The target is small ribosomal subunit protein bS6 from the Patescibacteria group.

Target sequence: MSIYEFALVLREEAGKSEAELKKIAAEIVSKVKGKITSINSLGLKQLSYPVKKALKGWVLFMEIEAEGSEMKSLDRNLKINDQVLRNLIIKKE

Starting antibody, heavy and light variable domains: VH: EVQLVESGGGLVKPGGSLKLSCAASGFTVDDFAMSWVRQTPEKRLELVAHIQALVTTSYYPDTVKGRFTISRDNAKNTLYLQMSSLKSEDTAMYYCTRAGLLGRRLPYWGQGTTLTVSS VL: DIVMTQSHKFMSTSVGDRVSITCKASQDISSRLAWYQQRPGQSPKLLIYSASNRYTGVPDRFTGSGSGTDFTFTISSVQAEDLAVYYCQQDYGFLDTFGGGTKLEIK

Predicted structure:
Amino acid sequence: MSIYEFALVLREEAGKSEAELKKIAAEIVSKVKGKITSINSLGLKQLSYPVKKALKGWVLFMEIEAEGSEMKSLDRNLKINDQVLRNLIIKKE
Amino acid sequence: EVQLVESGGGLVKPGGSLKLSCAASGFTVDDFAMSWVRQTPEKRLELVAHIQALVTTSYYPDTVKGRFTISRDNAKNTLYLQMSSLKSEDTAMYYCTRAGLLGRRLPYWGQGTTLTVSS
Amino acid sequence: DIVMTQSHKFMSTSVGDRVSITCKASQDISSRLAWYQQRPGQSPKLLIYSASNRYTGVPDRFTGSGSGTDFTFTISSVQAEDLAVYYCQQDYGFLDTFGGGTKLEIK
């Protein structure tokens, strides 16, 4: 088990509230048997640049605990998810 | 490896303007929260600009709000600090800093560039 | 703004001594405090974050403690290379603020 920093950007239509988007993030992390140890939502924000033609997105920053062997699976799951605009996963030092 | 190299400092008269640059390598500037921290001749440290990861949101202390603007250019992988209406109190060494995705602790600092505001 | 106060601007010590540097916040900041070392001619270097966690590569002689408003940074056995200015920094408030610094002098 290692600690990772995880940024997740979801489409505006993925949910109606920060609470709903946090639930979606929790479901994503649980599929790789991870645990969210910290979560900070910026809410619906203007992105630095358009992503898949979206100008806005729900931006969440998380600290997660997960097996290193699951990180490729997590990344792949996020890339095929139509509600995910962008993700970034970095092993915490 | 993460590197931050500041440039653009110099001597400016009160009321003048100057743009600082911070060339980054080892990461993409949009992906992390970044800040400008200055150190006065009295050795006091002050964060003067902060930009959040992934979004355009920026923050400034009241001492520089309206006069300083933080921005970045992903194509050049460079962070900027545009300064205007400069005062003698702005004389300092200016450091470019990078945080992680989450949190605001500052493990990465450049070497700094010096601004002197003097008549 | 949250004001961070380091009551001692200067402290003198000897190699091998234990030294403690204090930092006080103007309001409760939980454990959202970091300590930085700045040696002469160098940029600040992160030593401690979240009040008590050593950053990667930081020697064991450097420790931090406290929560709320009162924080302490301790060097258990001072070495010659510890000649530096030490700064505390909070990241609880809207914008980070730093203490005024404490210069450690080795006599």
């Amino acid at each position: 088990m290692s600690i990772y920093e995880f940024a997740l950007v979801l489409r505006e239509e993925a949910g109606k509230s920060e609470a709903e988007l946090k639930k979606i993030a929790a479901e994503i992390v649980s599929k790789v048997k991870g645990k969210i140890t910290s979560i900070n939502s910026l809410g619906l924000k203007q992105l630095s640049y358009p992503v898949k033609k979206a100008l806005k997105g729900w931006v969440l920053f998380m600290e997660i605990e997960a097996e290193g062997s699951e990180m490729k699976s997590l990344d792949r799951n996020l890339k095929i998810n139509d509600q995910v605009l962008r993700n970034l996963i970095i092993k915490k030092e | 490896e993460v590197q931050l190299v500041e440039s653009g400092g110099g001597l400016v008269k009160p009321g003048g303007s100057l743009k600082l640059s911070c060339a980054a390598s080892g990461f993409t500037v949009d992906d992390f929260a970044m800040s400008w921290v200055r150190q006065t001749p009295e050795k006091r440290l002050e964060l003067v600009a902060h930009i959040q990861a992934l979004v355009t949101t920026s923050y400034y202390p009241d001492t520089v709000k309206g006069r300083f603007t933080i921005s970045r250019d992903n194509a050049k992988n460079t962070l900027y600090l545009q300064m205007s209406s400069l005062k003698s109190e702005d004389t300092a060494m200016y450091y470019c800093t990078r945080a992680g995705l989450l949190g605001r602790r500052l493990p990465y600092w450049g070497q700094g560039t010096t601004l002197t505001v003097s008549s | 703004d949250i004001v961070m106060t380091q009551s001692h601007k200067f402290m003198s010590t000897s190699v091998g001594d234990r030294v403690s540097i204090t930092c006080k916040a103007s309001q409760d900041i939980s454990s959202r405090l970091a300590w930085y070392q700045q040696r002469p001619g160098q940029s600040p270097k992160l030593l401690i974050y979240s009040a008590s966690n050593r950053y990667t590569g930081v020697p064991d002689r450097f420790t931090g403690s406290g929560s709320g408003t009162d924080f302490t940074f301790t060097i258990s056995s001072v070495q010659a290379e510890d000649l530096a200015v030490y700064y505390c920094q909070q990241d609880y408030g809207f914008l980070d603020t730093f203490g005024g610094g404490t210069k450690l002098e080795i006599k």

Every structure and outcome below is computed by a structure prediction model; no assay has measured any of them. Residues are numbered sequentially along each chain shown.

## Candidate 1

The working design is the best so far, and each candidate changes it. What happens with two heavy-chain substitutions, valine 55 to tyrosine in CDR-H2 and leucine 101 to tryptophan in CDR-H3?

Prediction: binding is far weaker, so neither substitution is kept. In the working design, heavy Val55 touches target Lys45 and its backbone hydrogen-bonds to Ser48, while heavy Leu101 lies against Glu5, Phe6, Leu88 and Ile90. The model finds no reliable pose for the pair. Two much bulkier side chains may not fit, but this candidate cannot say which matters more.

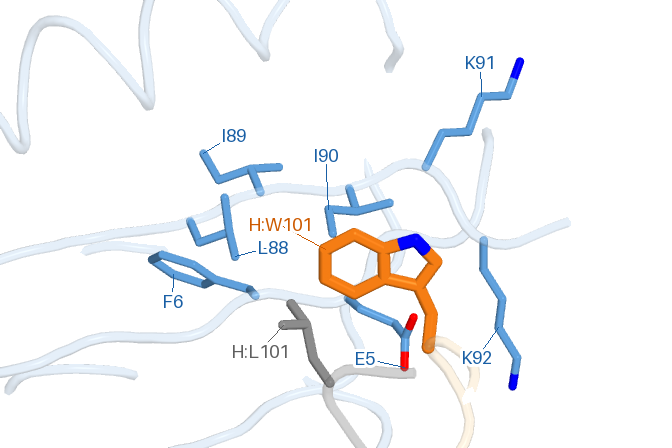
Heavy leucine 101 to tryptophan laid onto the earlier pose, with the old side chain gray, the new one orange and target residues including Glu5, Phe6, Leu88 and Ile90 blue. Throughout, dashed lines are the polar contacts of just the one model drawn; the discussion ignores those that don't recur across predictions.

## Candidate 2

Does aspartate 91 to tyrosine, in CDR-L3 of the light chain, alter binding?

Prediction: affinity is essentially unchanged, and the working design stays as it was. Light Asp91 has no lasting contact with the target, and neither does Tyr91. A side chain that stays clear of the target probably has little to offer it, whatever its chemistry.

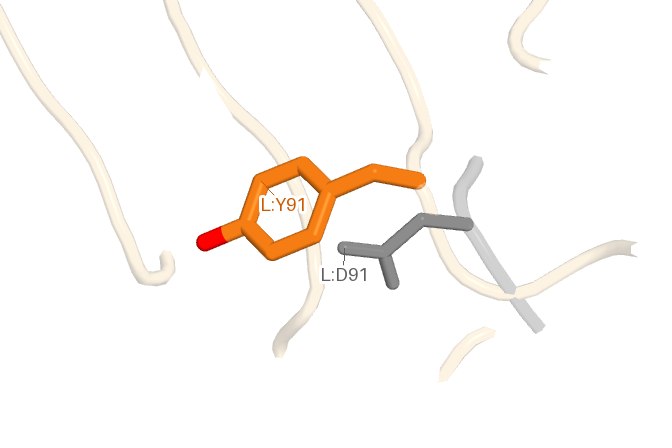
Light aspartate 91 to tyrosine, with no target residue close enough to be drawn.

## Candidate 3

Two heavy-chain positions change together: glutamine 52 to isoleucine in CDR-H2 and leucine 101 to glutamate in CDR-H3. Stronger or weaker?

Prediction: much weaker; both substitutions are dropped. Heavy Gln52 had rested on target Leu42, and heavy Leu101 on Glu5, Phe6, Leu88 and Ile90. No trustworthy pose replaces those contacts. Glutamate would bring negative charge to a largely greasy patch that also holds Glu5, a likely part of the problem, though the two changes are not separated.

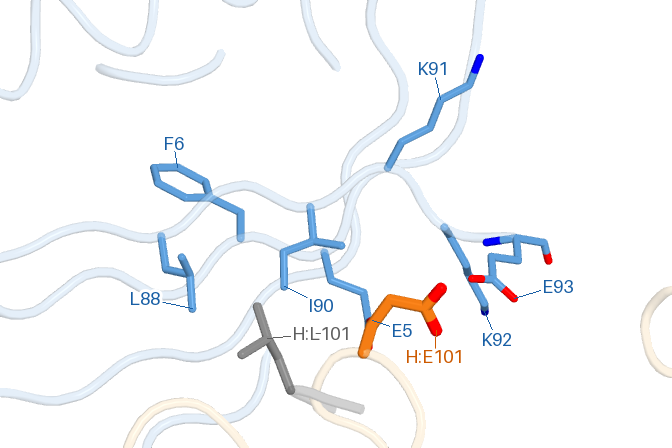
Heavy leucine 101 to glutamate laid onto the earlier pose, near target residues Glu5, Phe6, Leu88 and Ile90.

## Candidate 4

What if CDR-H3 of the heavy chain takes leucine 101 to glycine and leucine 102 to isoleucine at once?

Prediction: affinity falls, and the working design is retained. Gly101 keeps only faint contact with target Glu5 and Ile90. Ile102 holds the backbone hydrogen bond to Glu5 and now meets Phe6 and Ala7 as well as Phe61. Heavy Arg105 also gains a salt bridge with Glu5, yet CDR-H2 loses contacts with Leu42 and Phe61. Glycine has no side chain to fill the space leucine held, which may outweigh the gains.

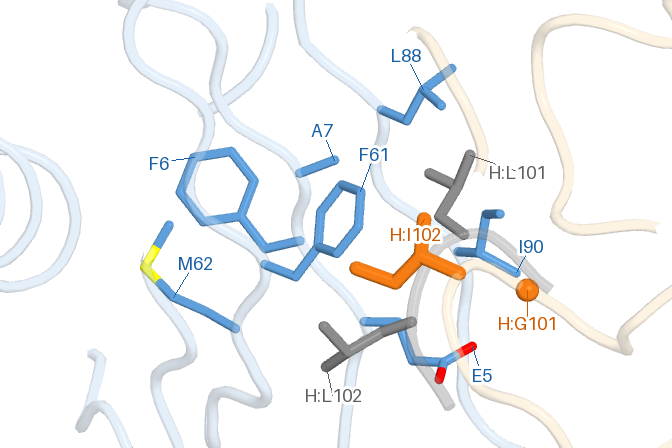
Heavy leucine 101 to glycine and leucine 102 to isoleucine, with target residues including Glu5, Phe6, Phe61 and Ile90.

## Candidate 5

Consider aspartate 31 to glutamate in CDR-H1 and valine 55 to proline in CDR-H2, both heavy. Can the design absorb them?

Prediction: binding drops sharply, and neither is carried forward. Heavy Asp31 had formed a salt bridge with target Arg86 and touched Leu88; heavy Val55 had contacted Lys45 and hydrogen-bonded to Ser48 through its backbone. The new pose is too uncertain to read. Glutamate keeps the negative charge, so proline's rigid backbone is a plausible culprit, but not an isolated one.

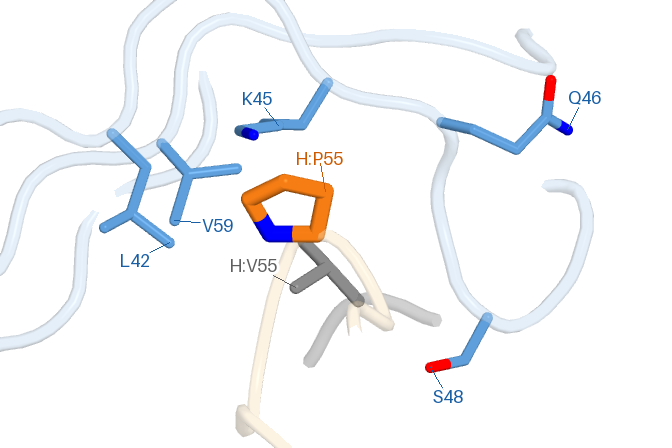
Heavy valine 55 to proline laid onto the earlier pose, near target residues Leu42, Lys45, Gln46 and Ser48.

## Candidate 6

How does leucine 54 to tyrosine, in CDR-H2 of the heavy chain, fare by itself?

Prediction: about as well as the working design, so it is not adopted. The pose, however, is different. Leu54 had touched target Phe61 and hydrogen-bonded to Ser48 through its backbone. Tyr54 instead lies against Lys22, Lys23, Ala26 and Ile39, and its side chain hydrogen-bonds to the backbone of Ala19. The similar score therefore does not show that tyrosine suits the original site.

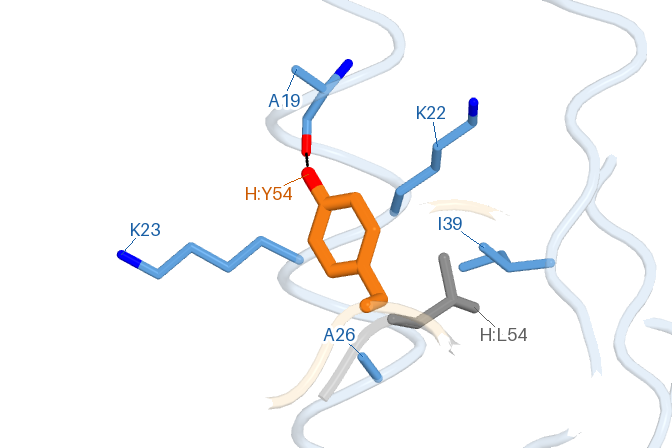
Heavy leucine 54 to tyrosine, with target residues Ala19, Lys22, Lys23, Ala26 and Ile39.

## Candidate 7

Three heavy-chain substitutions arrive together: valine 55 to serine in CDR-H2, plus glycine 100 to lysine and leucine 101 to tryptophan in CDR-H3. What follows?

Prediction: a large loss of affinity, leaving the working design in place. Val55 and Leu101 had supplied the contacts already described, while heavy Gly100 only grazed target Glu5. Lysine's positive charge could in principle attract Glu5, but no dependable pose shows it doing so. The three effects cannot be untangled.

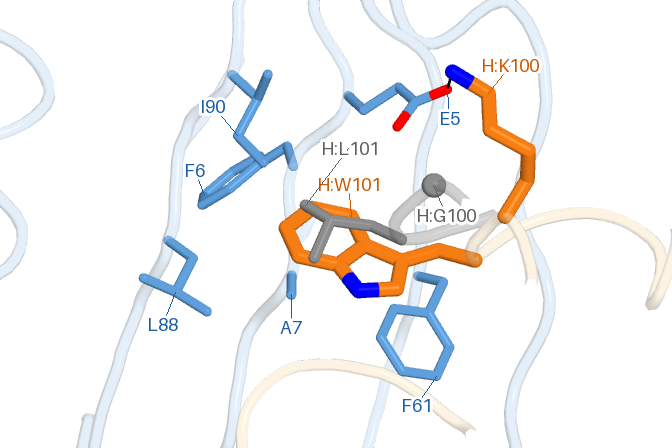
Heavy glycine 100 to lysine and leucine 101 to tryptophan, near target residues Glu5, Phe6, Phe61 and Ile90.

## Candidate 8

In CDR-H1, heavy aspartate 31 to isoleucine is tried alone. Does a greasy side chain serve here?

Prediction: binding is far weaker, and aspartate stays. Asp31 had paired its negative charge with target Arg86 and also touched Leu88. Isoleucine cannot form that salt bridge, which probably explains much of the loss, although the model offers no confident new pose to check.

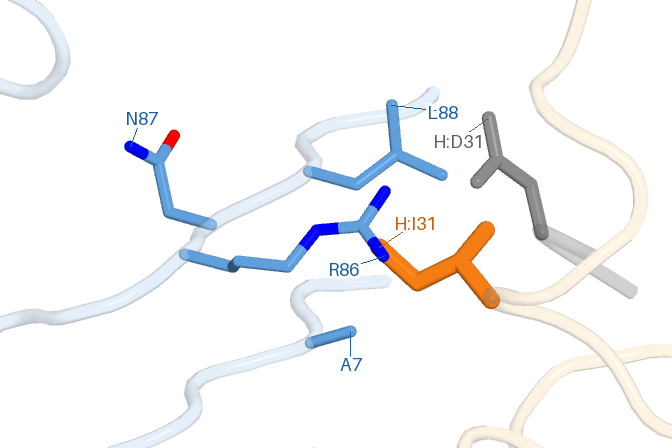
Heavy aspartate 31 to isoleucine, with target residues Ala7, Arg86, Asn87 and Leu88.

## Candidate 9

Now heavy aspartate 31 to leucine, in CDR-H1, is joined by leucine 101 to arginine, in CDR-H3. Up or down?

Prediction: affinity falls steeply; the working design is unchanged. One substitution removes the charge that paired with target Arg86, and the other puts a charge where Leu101 had met Phe6, Leu88 and Ile90. Both look unfavorable on chemical grounds, but the interface is not reliably modelled and the shares of blame are unknown.

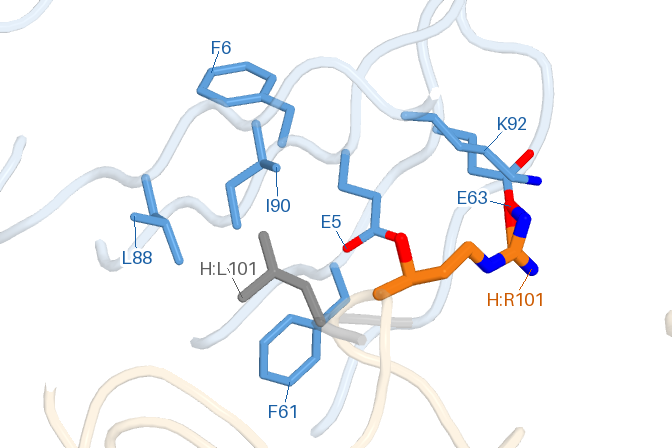
Heavy leucine 101 to arginine, near target residues including Glu5, Phe6, Glu63, Ile90 and Lys92.

## Candidate 10

Valine 55 to isoleucine in heavy CDR-H2 adds just one carbon. Is that enough to matter?

Prediction: yes, binding is weaker, and valine is kept. Ile55 still touches target Lys45 and keeps its backbone hydrogen bond to Ser48. Elsewhere, heavy Gln52 loses Leu42, while the light Tyr49 side chain gains a hydrogen bond to the backbone of Glu93. These contacts do not clearly explain the fall; slight crowding is one possibility.

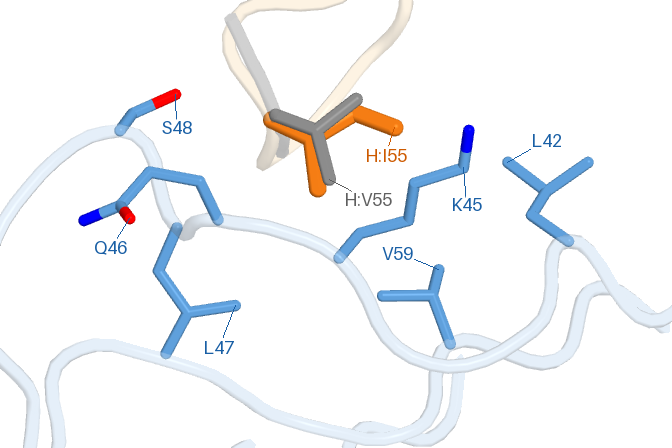
Heavy valine 55 to isoleucine, with target residues Leu42, Lys45, Gln46 and Ser48 among those drawn.

## Candidate 11

What does leucine 54 to aspartate do in heavy CDR-H2?

Prediction: it weakens binding greatly and is rejected. Leu54 had rested on target Phe61, with its backbone hydrogen-bonded to Ser48. With aspartate, no pose is convincing. A charged side chain is a poor partner for Phe61, the likeliest reason for the loss.

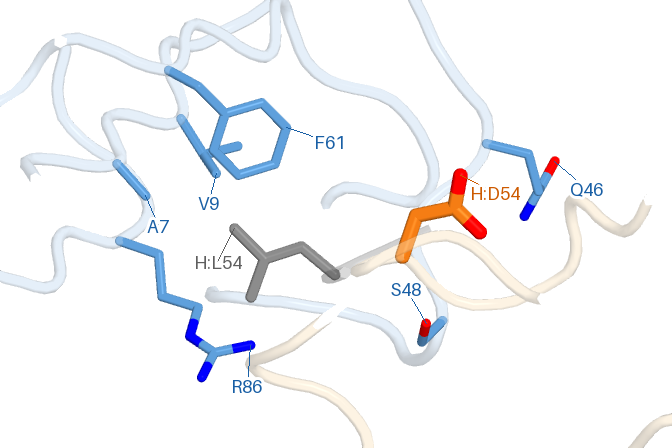
Heavy leucine 54 to aspartate laid onto the earlier pose, near target residues Ala7, Val9, Ser48 and Phe61.

## Candidate 12

Heavy valine 55 to tyrosine returns, this time without any partner. Is it tolerated?

Prediction: affinity falls far below the working design, so valine remains. Tyrosine alone is therefore enough to disrupt the predicted interface, whatever tryptophan 101 added in the first candidate. Val55's contacts with target Lys45 and Ser48 have no reliable replacement. Tyrosine's much larger size is the probable obstacle.

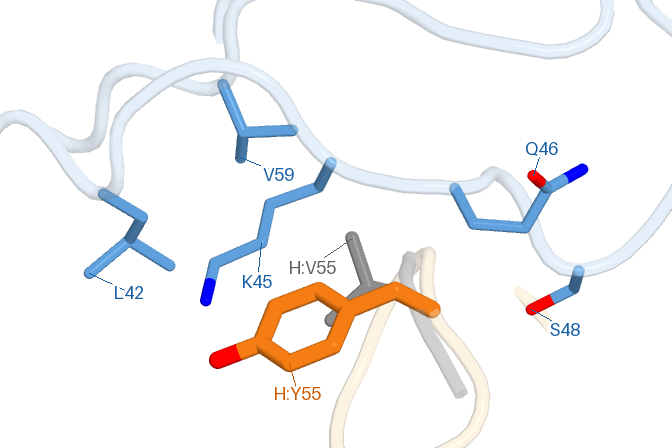
Heavy valine 55 to tyrosine, with target residues Leu42, Lys45, Gln46, Ser48 and Val59.

## Candidate 13

Next come heavy leucine 54 to proline, in CDR-H2, and light tyrosine 55 to histidine, in CDR-L2. What is the result?

Prediction: much weaker binding; neither substitution survives. Heavy Leu54 had contacted target Phe61 and used its backbone to hydrogen-bond to Ser48, whereas light Tyr55 had no steady contact. Proline, which lacks a backbone N-H, may upset that hydrogen bonding, but the pose is unreliable and histidine's effect is not isolated.

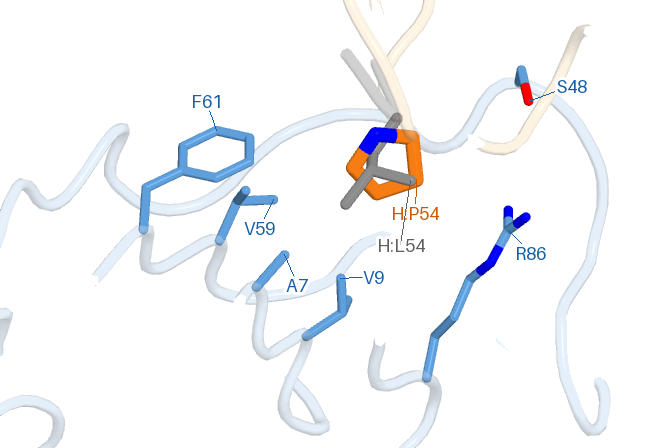
Heavy leucine 54 to proline, near target residues including Ala7, Val9, Ser48 and Phe61.

## Candidate 14

Heavy aspartate 30 in CDR-H1 becomes threonine, exchanging a charge for a small polar group. Which way does binding move?

Prediction: it is stronger, and threonine 30 joins the working design. Asp30 had formed a salt bridge with target Arg86, hydrogen-bonded to Ser48 and touched Tyr49. Thr30 keeps contact with Ser48 and Tyr49 but gives up the salt bridge. Meanwhile heavy Leu54 reaches Leu88, and light Tyr49 contacts Glu93 and hydrogen-bonds to its backbone. These additions may compensate, though the contacts alone do not settle why.

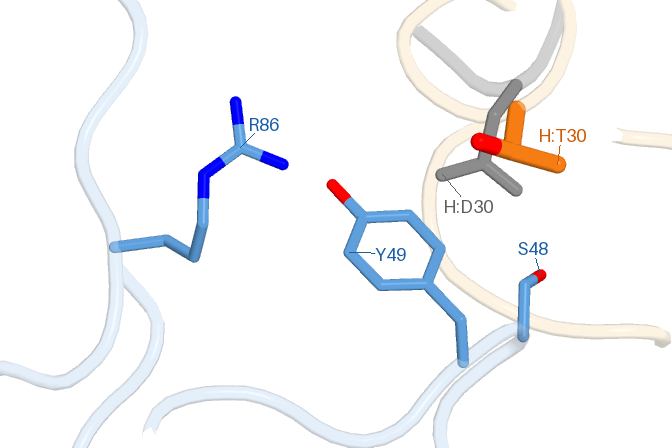
Heavy aspartate 30 to threonine, with target residues Ser48, Tyr49 and Arg86.

## Candidate 15

On this updated design, heavy leucine 101 to alanine in CDR-H3 is combined with two light-chain substitutions: tyrosine 49 to histidine in the framework and arginine 54 to tyrosine in CDR-L2. Does it hold up?

Prediction: no, binding is far weaker, and all three are discarded. Ala101 still touches target Glu5 and Ile90 but loses Phe6, Phe61 and Leu88. Light His49 abandons Glu93, and light Tyr54 makes no steady contact. Alanine's smaller surface fits the lost packing, yet the light-chain changes may contribute too.

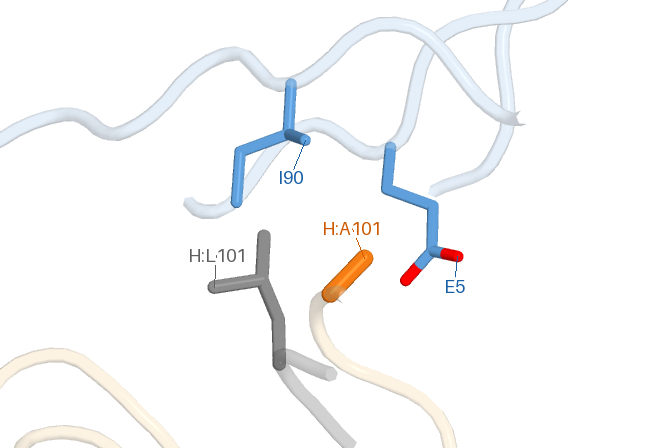
Heavy leucine 101 to alanine, with target residues Glu5 and Ile90.

## Candidate 16

Three more substitutions are tested together: heavy leucine 54 to phenylalanine in CDR-H2, heavy leucine 102 to phenylalanine in CDR-H3 and light tyrosine 49 to arginine in the framework. Do they help?

Prediction: affinity rises, and all three enter the working design. Heavy Phe54 keeps its backbone bonds to target Ser48 and spreads over Ala7, Val9, Val59, Phe61 and Leu88. Heavy Phe102 extends from Asn40 and Phe61 to a wider set including Ile39, Phe61 and Met62. Light Arg49 still hydrogen-bonds to the backbone of Glu93, despite sitting near the like-charged Lys92. Larger aromatic surfaces plausibly help, but no single substitution can claim the gain.

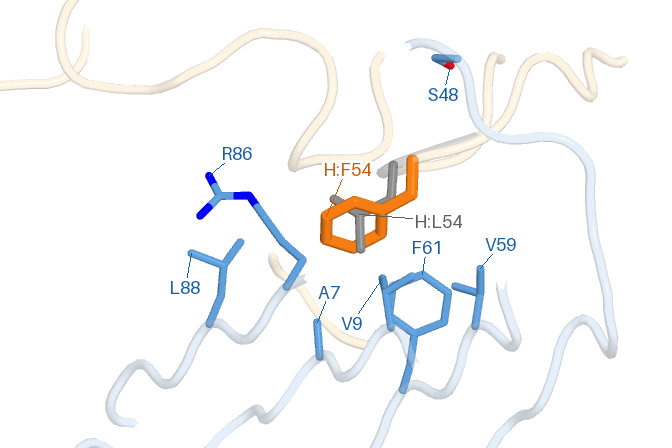
Heavy leucine 54 to phenylalanine, with target residues including Ala7, Val9, Phe61 and Leu88.

## Candidate 17

All in the heavy chain, threonine 30 goes to isoleucine, phenylalanine 54 to asparagine and phenylalanine 102 to arginine. What becomes of the interface?

Prediction: binding is far weaker, and none is retained. The pose shifts. Ile30 loses target Ser48 and Tyr49, Asn54 touches only Ile39, and Arg102 sits near the like-charged Lys92 with a backbone hydrogen bond to Glu63. Replacing two aromatic side chains with polar ones probably costs greasy contact, though the three effects remain combined.

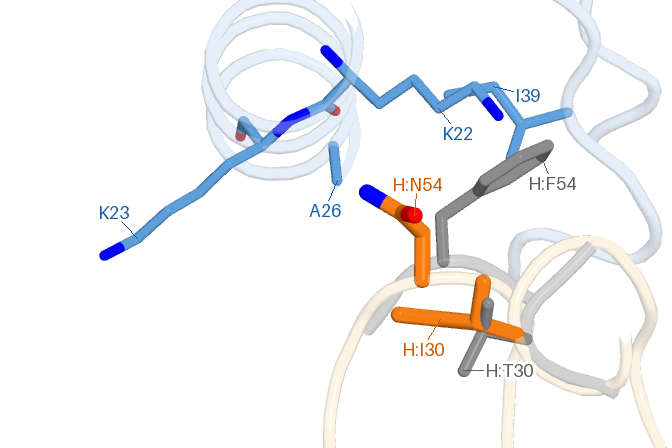
Heavy threonine 30 to isoleucine and phenylalanine 54 to asparagine, with target residues Lys22, Lys23, Ala26 and Ile39.

## Candidate 18

Finally, take heavy glycine 100 to threonine, in CDR-H3, with light asparagine 53 to serine, in CDR-L2. Any effect?

Prediction: binding is stronger, and both substitutions are kept. Neither explains this directly: Thr100 only grazes target Glu5, as glycine did, and light position 53 has no steady contact before or after. Elsewhere, heavy Phe32 gains Leu88, Val55 gains Gln46 and Leu101 gains Phe6, while Leu101's backbone hydrogen bond to Glu5 disappears. The cause stays open.

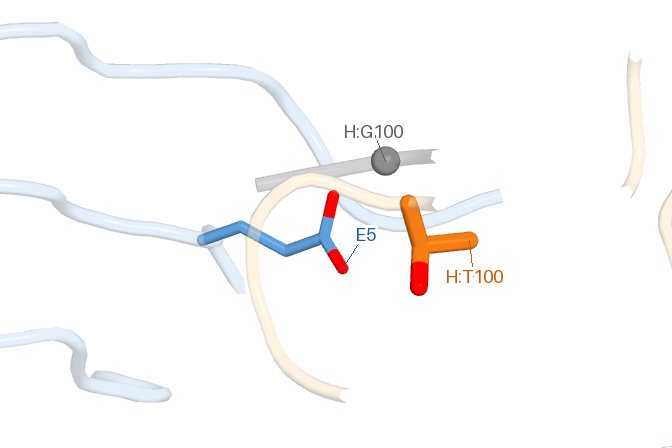
Heavy glycine 100 to threonine, with target residue Glu5.

This last candidate is the overall best, with predicted binding far stronger than the starting antibody's.

Final antibody, heavy and light variable domains: VH: EVQLVESGGGLVKPGGSLKLSCAASGFTVTDFAMSWVRQTPEKRLELVAHIQAFVTTSYYPDTVKGRFTISRDNAKNTLYLQMSSLKSEDTAMYYCTRATLFGRRLPYWGQGTTLTVSS VL: DIVMTQSHKFMSTSVGDRVSITCKASQDISSRLAWYQQRPGQSPKLLIRSASSRYTGVPDRFTGSGSGTDFTFTISSVQAEDLAVYYCQQDYGFLDTFGGGTKLEIK

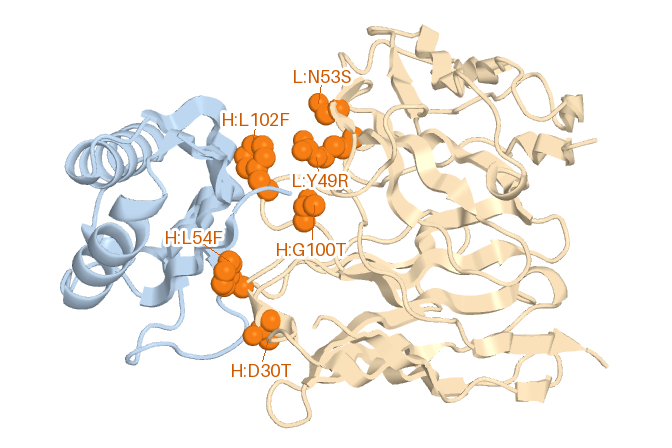
The whole final complex, with the target pale blue, the binder pale orange and the side chains that differ from the start shown as orange spheres.

## What this target wants from a binder

The predictions favor a greasy core in the heavy chain. Leu101 sits among target Phe6, Ala7, Phe61, Leu88 and Ile90; every replacement tried there accompanied a loss, though always alongside other substitutions. Phenylalanine at 54 and 102 belongs to a favorable set. Aspartate at 54 fails alone, and tyrosine there changes the pose without a gain.

At the edge of that core, position 31 favors aspartate facing Arg86: isoleucine alone is heavily penalized. Position 30 favors small, polar threonine over aspartate. Position 55 favors compact valine beside Lys45 and Ser48, since isoleucine weakens binding and tyrosine does so severely.

The light chain plays a smaller part, around Glu93, where Arg49, Tyr55 and Thr56 make contact in the final model. Arginine 49 arrived with other changes, so its own value is uncertain, as are those of heavy threonine 100 and light serine 53. Best avoided, on these predictions, are charges in the greasy core, bulk at 55 and loss of the negative charge at 31.